The target is a DsrE family protein from Synergistales.

Target sequence: MSADTSGQLLVLWTSTERETVDNMVFLYTMNSKIKGWWEEVTLLIWGSTARLVAEDETIRENIQGFLENGIRVIACRKCAENLGVAEKLESMGIEVFYTGEFLTEWMKSGKALLSV

Starting nanobody, numbered sequentially along the chain: DVQLVESGGGLVQPGGSLRLSCAASGRTSSHFAVGWFRQAPGKAREFVVAIISENFTLDAVSLEGRFTISRDNAKNTVYLQINSLRPEDTAVYYCASPEPGRGLRLDEPENYKYWGQGTLVTVSS

Here is the predicted structure of the unmutated complex.
């Protein structure tokens, strides 16, 4: 394990269960950054969570908080298009692209992945 | 441009309480971070507490939970409630905010770009 790769975390977020989102996914994502546990934190929106982001105001406010505080927020374009929300996510400042190769390369490089 | 103004400092007796305010202008985001620091005479500036929202705060462990932070987004103001005041809490208290979007750990003063002028808290009998 290289020290150069140990400061990067990818949070793959697929669960829409609200207690888990509020009390684990969002809590860890923000605290990881603001407490200095990880130098770079990326939240990857994949699956039905794309609809949740597009439709829930409280969720959108949390996403804006992540962006304001230097957390990278990205989303799977295929899922967002299938759910009809790609433009909404882009309008919020979320990077939307075909993330399969990105996730594959992340995992093959041995960087930290938290799947929730 | 971002400006921060502290208020609420004063003279209090040991065991008393005080509420400090940090009013922000030039910043409209409900998610900008605000940190509180303090500096006693002859000492280095010390981290006290920071807030992004009620769910995202960071406290200095040595303060034993006597400092409570909150924010009122409608007034664009952050509050620091200090309870069970002790003589060693005597210091100038500063609020500060980092540059938006930069995203750094909040307990280091070097990560803050905008600083208020400070408000003095004196604890003595």
């Amino acid at each position: 394990m290289s020290a150069d790769t140990s400061g990067q975390l990818l949070v793959l977020w697929t669960s829409t269960e609200r207690e888990t989102v509020d009390n684990m996914v969002f809590l860890y994502t923000m605290n990881s950054k603001i407490k200095g546990w990880w130098e770079e934190v990326t939240l990857l929106i994949w699956g039905s969570t794309a609809r949740l982001v597009a439709e829930d105001e409280t969720i959108r406010e949390n996403i804006q908080g992540f962006l304001e505080n230097g957390i990278r927020v990205i989303a799977c374009r295929k899922c967002a298009e299938n759910l009809g929300v790609a433009e909404k996510l882009e309008s919020m400042g979320i990077e939307v692209f075909y993330t399969g190769e990105f996730l594959t390369e992340w995992m093959k490089s041995g960087k930290a992945l938290l799947s929730v | 441009d971002v400006q921060l103004v502290e208020s609420g400092g004063g003279l209090v007796q040991p065991g008393g309480s005080l509420r400090l305010s940090c009013a922000a202008s030039g910043r409209t985001s409900s998610h900008f971070a605000v940190g509180w620091f303090r500096q006693a005479p002859g000492k280095a500036r010390e981290f006290v507490v920071a807030i992004i929202s009620e769910n995202f705060t960071l406290d200095a462990v040595s303060l034993e939970g006597r400092f409570t932070i909150s924010r009122d987004n409608a007034k664009n103001t952050v509050y620091l409630q200090i309870n069970s005041l002790r003589p060693e809490d005597t210091a100038v208290y500063y609020c500060a905010s980092p540059e938006p979007g930069r995203g750094l750990r909040l307990d280091e003063p070097e990560n803050y770009k905008y600083w208020g002028q400070g408000t003095l808290v004196t604890v003595s009998s």

The structures and effects described here are computed predictions, and none has been verified by experiment.

The first candidate puts serine in place of Gly101, a CDR3 residue whose backbone hydrogen-bonds to the backbone of the target's Glu68. The prediction is a large regression from the starting design, which remains the reference. The model can no longer place the nanobody with confidence. Such a close approach of main chains may need glycine's flexibility, or leave no room for a side chain.

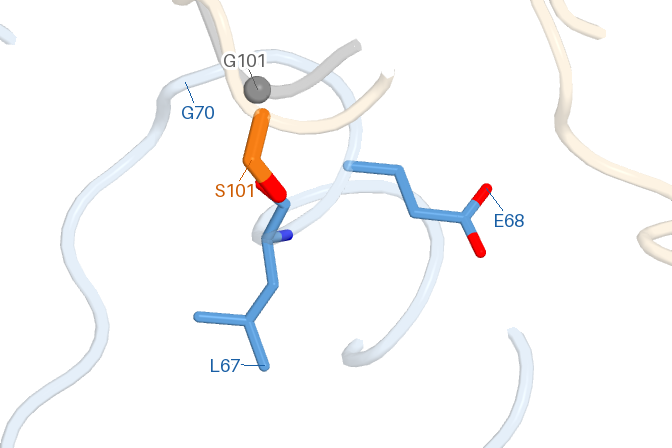
Serine in place of Gly101 near the target's Leu67, Glu68 and Gly70, with the old residue gray, the new one orange and target residues blue. Dashes in these pictures mark polar contacts in a single prediction; the text counts only contacts that most of the models share.

Next comes methionine in place of Ser30, which sits in CDR1 and makes no consistent contact with the target. This variant is predicted to bind about as strongly as the reference, so serine stays. The methionine only grazes the target's Glu61, presumably burying too little surface to matter.

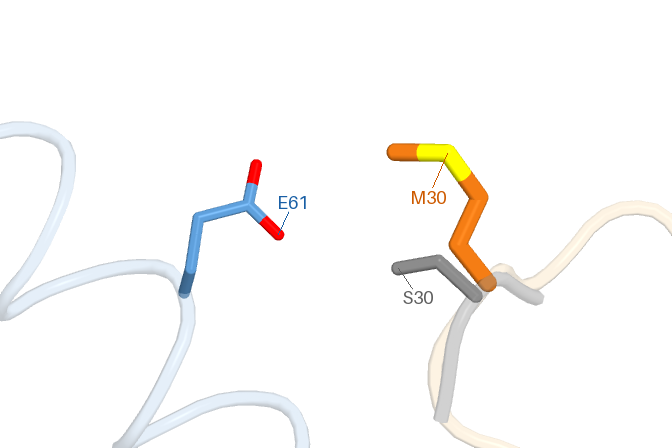
Methionine in place of Ser30, with the target's Glu61.

In CDR2, Leu58 rests against the target's Lys35, and this candidate puts glutamate there. Predicted affinity stands level with that of the reference, and the change is not kept. The glutamate forms a salt bridge with Lys35, but the cost of pulling water away from the charges, and of giving up leucine's packing, may cancel the gain.

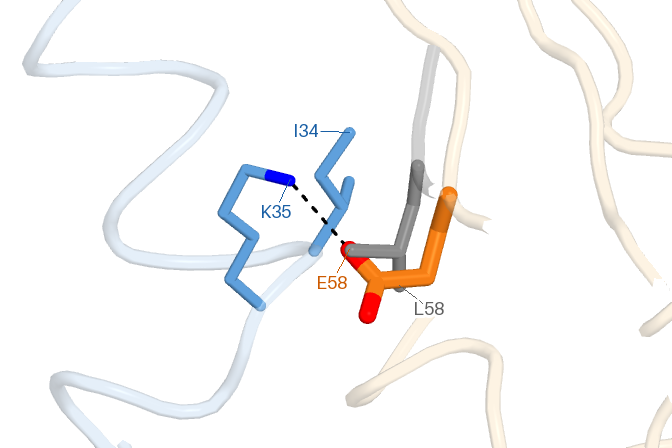
Glutamate in place of Leu58, with the target's Ile34 and Lys35.

His31 of CDR1 lies along a target helix, against Glu61, Gly65 and Glu68. It hydrogen-bonds to the backbone of Glu61, while its own backbone bonds to Asn69. Arginine in its place gives a predicted affinity that is badly compromised relative to the reference. No reliable docking emerges. The nearby glutamates might seem to invite a positive charge, but a long, flexible side chain probably fits poorly where a compact ring lay against the helix.

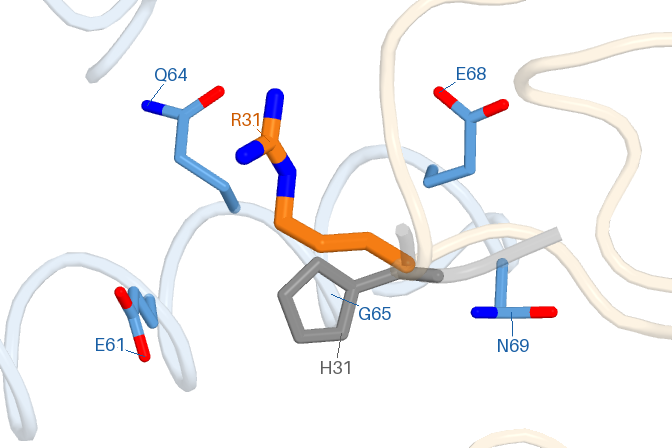
Arginine in place of His31, with the target's Glu61, Gln64, Gly65, Glu68 and Asn69.

Phenylalanine in place of His31 offers a different ring to the same stretch of helix. The computed result is a regression from the reference, so histidine stays. The new ring packs against the target's Glu61, Asn62 and Gly65, and the backbone bond to Asn69 survives, but the bond to Glu61 is gone. Over in CDR3, Arg105 leaves the target's Gly36 and Leu106 loses its backbone bond to Ile34. I suspect the larger, nonpolar ring shifts how the whole nanobody sits.

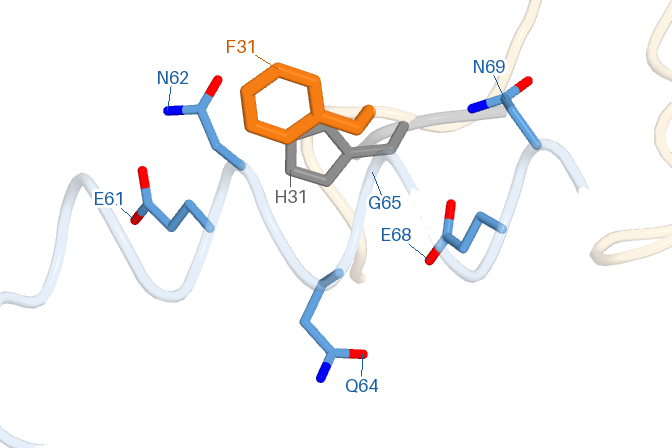
Phenylalanine in place of His31, with the target's Glu61, Asn62, Gln64, Gly65, Glu68 and Asn69.

The binder's Leu106 holds the target's Ile34 through both side-chain packing and a hydrogen bond between backbones. With tryptophan in its place, the variant is expected to bind far less strongly than the reference and is set aside. Its position on the target becomes uncertain. The indole is likely too bulky to fit while the main chains stay within bonding distance.

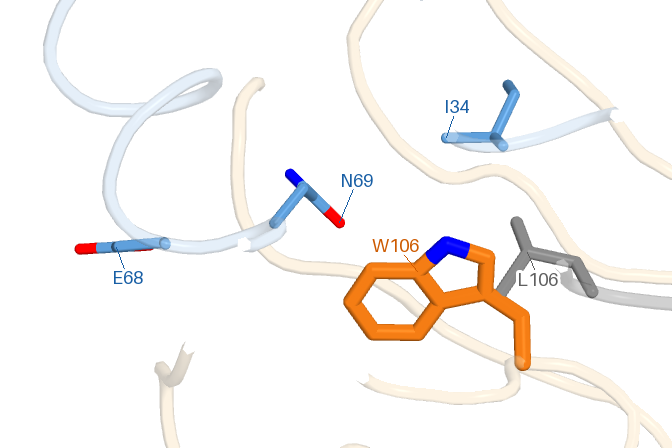
Tryptophan in place of Leu106, with the target's Ile34, Glu68 and Asn69.

Back in CDR2, valine goes in place of Leu58, the residue leaning on the target's Lys35. Modelled affinity stands above that of the reference, and this candidate becomes the new reference. Valine packs against Ile34 as well as Lys35. Its short, branched side chain seems to nestle closer to this nonpolar surface, which apparently counts for more than the charge pairing glutamate offered.

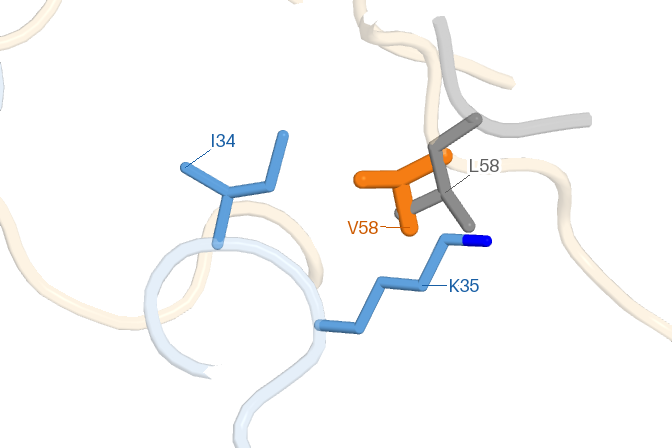
Valine in place of Leu58, with the target's Ile34 and Lys35.

With Val58 carried forward, the next change is isoleucine in place of Phe32, a CDR1 residue that only brushes the target's Glu68. Predicted affinity is improved, and the reference now includes Ile32. The isoleucine packs properly against Glu68, the backbone of neighboring Ala33 gains a hydrogen bond to the target's Asn69, and the binder's Phe56 gains packing against Phe26. Meanwhile, the binder's Arg27 loses its salt bridge to Glu68, and His31 its bond to the Glu61 backbone. The smaller side chain appears to let CDR1 resettle, with a closer fit outweighing those losses.

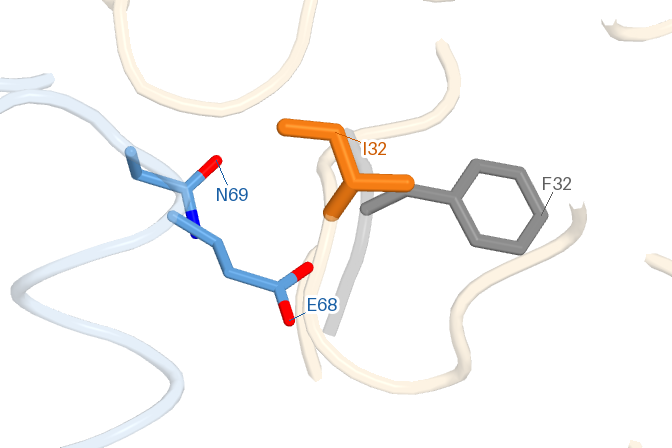
Isoleucine in place of Phe32, with the target's Glu68 and Asn69.

Now arginine goes in place of Ala33, whose backbone has just acquired that bond to the target's Asn69. The prediction is a severe regression from the reference, and alanine is retained. The model finds no convincing arrangement of the complex. With the main chain so near the target, there is probably no space for a long, charged side chain.

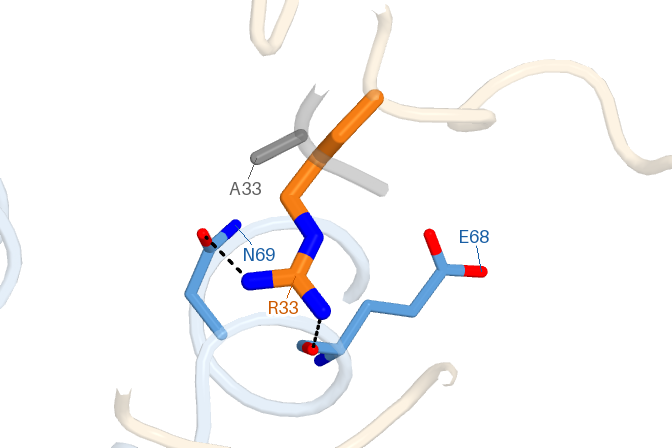
Arginine in place of Ala33, with the target's Glu68 and Asn69.

Phe56 in CDR2 covers a hydrophobic helical patch formed by the target's Phe26, Leu27 and Met30. With methionine in its place, the variant is predicted to bind much less strongly than the reference, so phenylalanine stays. Methionine still reaches Leu27 and Met30 but loses Phe26. Hydrophobicity alone seems insufficient here, and the patch probably needs the broad, rigid face of a ring.

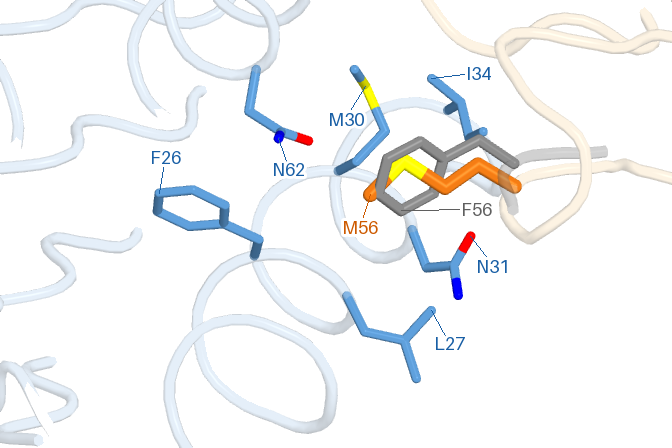
Methionine in place of Phe56, with the target's Phe26, Leu27, Met30, Asn31, Ile34 and Asn62.

Tyrosine in place of Phe56 presents a hydroxyl-bearing ring to the same patch. Computed affinity stands level with that of the reference, which is left unchanged. Tyrosine packs against the target's Leu27 and Met30 and hydrogen-bonds to the backbone of Phe26. In CDR1, however, His31 loses its packing against Gln64 and Ala33 its bond to Asn69. The result supports the need for an aromatic residue, with the new bond perhaps offset by these losses.

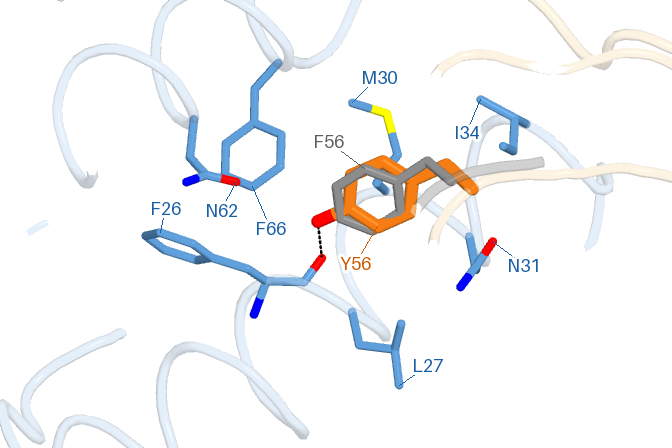
Tyrosine in place of Phe56, with the target's Phe26, Leu27, Met30, Asn31, Ile34, Asn62 and Phe66.

In CDR3, the backbone of Gly103 hydrogen-bonds to the target's Lys33. Glutamine in its place gives a predicted affinity that is compromised relative to the reference, and it is not kept. The bond disappears, and glutamine makes only glancing contact with Lys33 and Gly70. The loop may need a backbone shape that glycine adopts more easily than other residues.

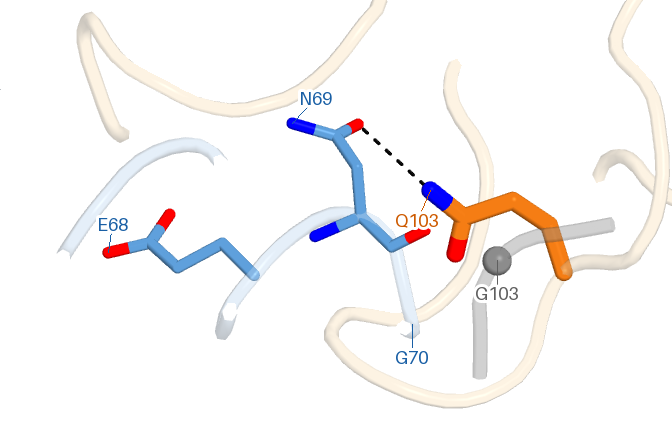
Glutamine in place of Gly103, with the target's Glu68, Asn69 and Gly70.

Another candidate puts leucine in place of Gly103, again at the backbone contact with the target's Lys33. The modelled outcome is a large regression from the reference, so glycine remains. This time the nanobody has no dependable placement. Since polar and nonpolar replacements both fare poorly, the likely problem is having a side chain here at all, with branched leucine the harder to accommodate.

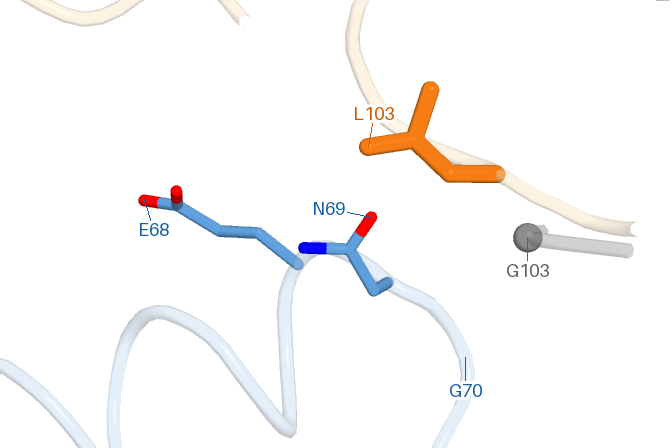
Leucine in place of Gly103, with the target's Glu68, Asn69 and Gly70.

One residue along, glycine goes in place of Leu104, which only skims the target's Lys33 and Ile34. This variant is expected to bind more strongly than the reference and takes over that role. The glycine lightly touches Lys33, Ile34 and Asn69, while His31 loses its packing against the target's Gly65 and Gly103 its bond to Lys33. These contacts do not explain the gain, though removing a little-used side chain may relieve strain in the loop. The result also suggests that Gly103 matters more for shape than for its hydrogen bond.

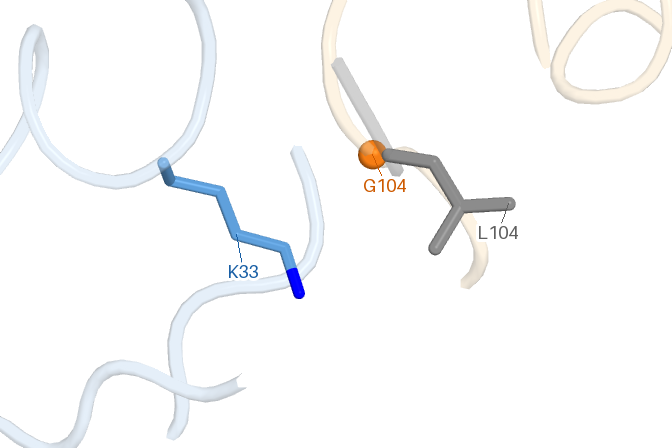
Glycine in place of Leu104, with the target's Lys33.

With Gly104 included, glutamate goes in place of Pro100, a CDR3 residue in marginal contact with the target's Glu68. Predicted affinity stands level with that of the reference, and proline stays. The glutamate packs against Glu68 but also brings two negative charges close together, and the effects plausibly cancel.

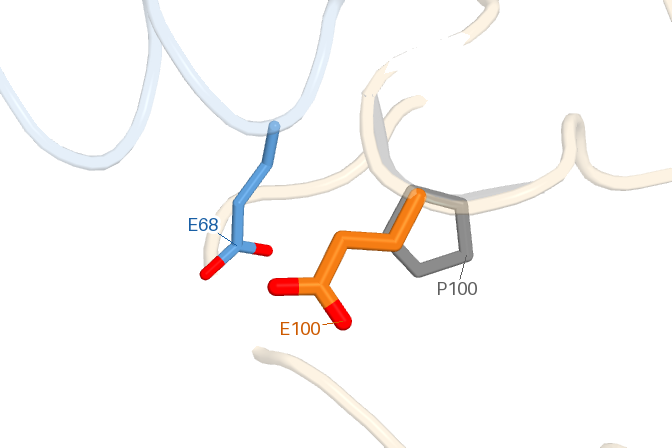
Glutamate in place of Pro100, with the target's Glu68.

The best design overall carries valine in place of Leu58, isoleucine in place of Phe32 and glycine in place of Leu104. Its interface is modelled with confidence, and it is predicted to bind far better than the starting nanobody.

Final sequence: DVQLVESGGGLVQPGGSLRLSCAASGRTSSHIAVGWFRQAPGKAREFVVAIISENFTVDAVSLEGRFTISRDNAKNTVYLQINSLRPEDTAVYYCASPEPGRGGRLDEPENYKYWGQGTLVTVSS

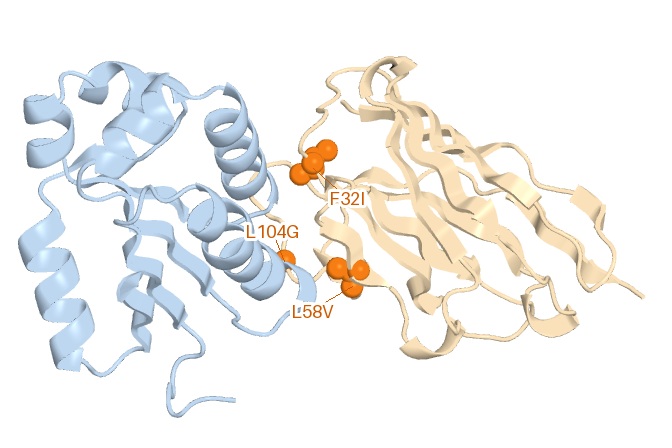
The whole final complex, with the target pale blue, the binder pale orange and the side chains that differ from the start as orange spheres.

For this target, the predictions favor nonpolar packing on one helical face and a close backbone approach around Glu68 and Asn69. CDR2 supplies much of the packing. It needs an aromatic ring at position 56 over the target's Phe26, Leu27 and Met30, and does best with a small, branched residue at 58 against Ile34 and Lys35. Its Ile52, never varied here, sits against Met30, Ile34 and Asn69.

In CDR1, the predictions favor histidine at 31 against the target's Glu61 and Gln64, isoleucine at 32 against Glu68, and a small residue at 33. The backbones at 31 and 33 bond to Asn69, and Ser29 bonds to Glu68. In CDR3, they favor glycine at 101, 103 and 104, and leucine at 106 against the target's Ile34, with the binder's Arg105 resting on Gly36.

The things to avoid are extra bulk at binder positions 31, 33, 101, 103 and 106, and loss of the ring at 56. None of the charged residues introduced improves predicted binding, even when a salt bridge forms, so a close fit looks like the better guide.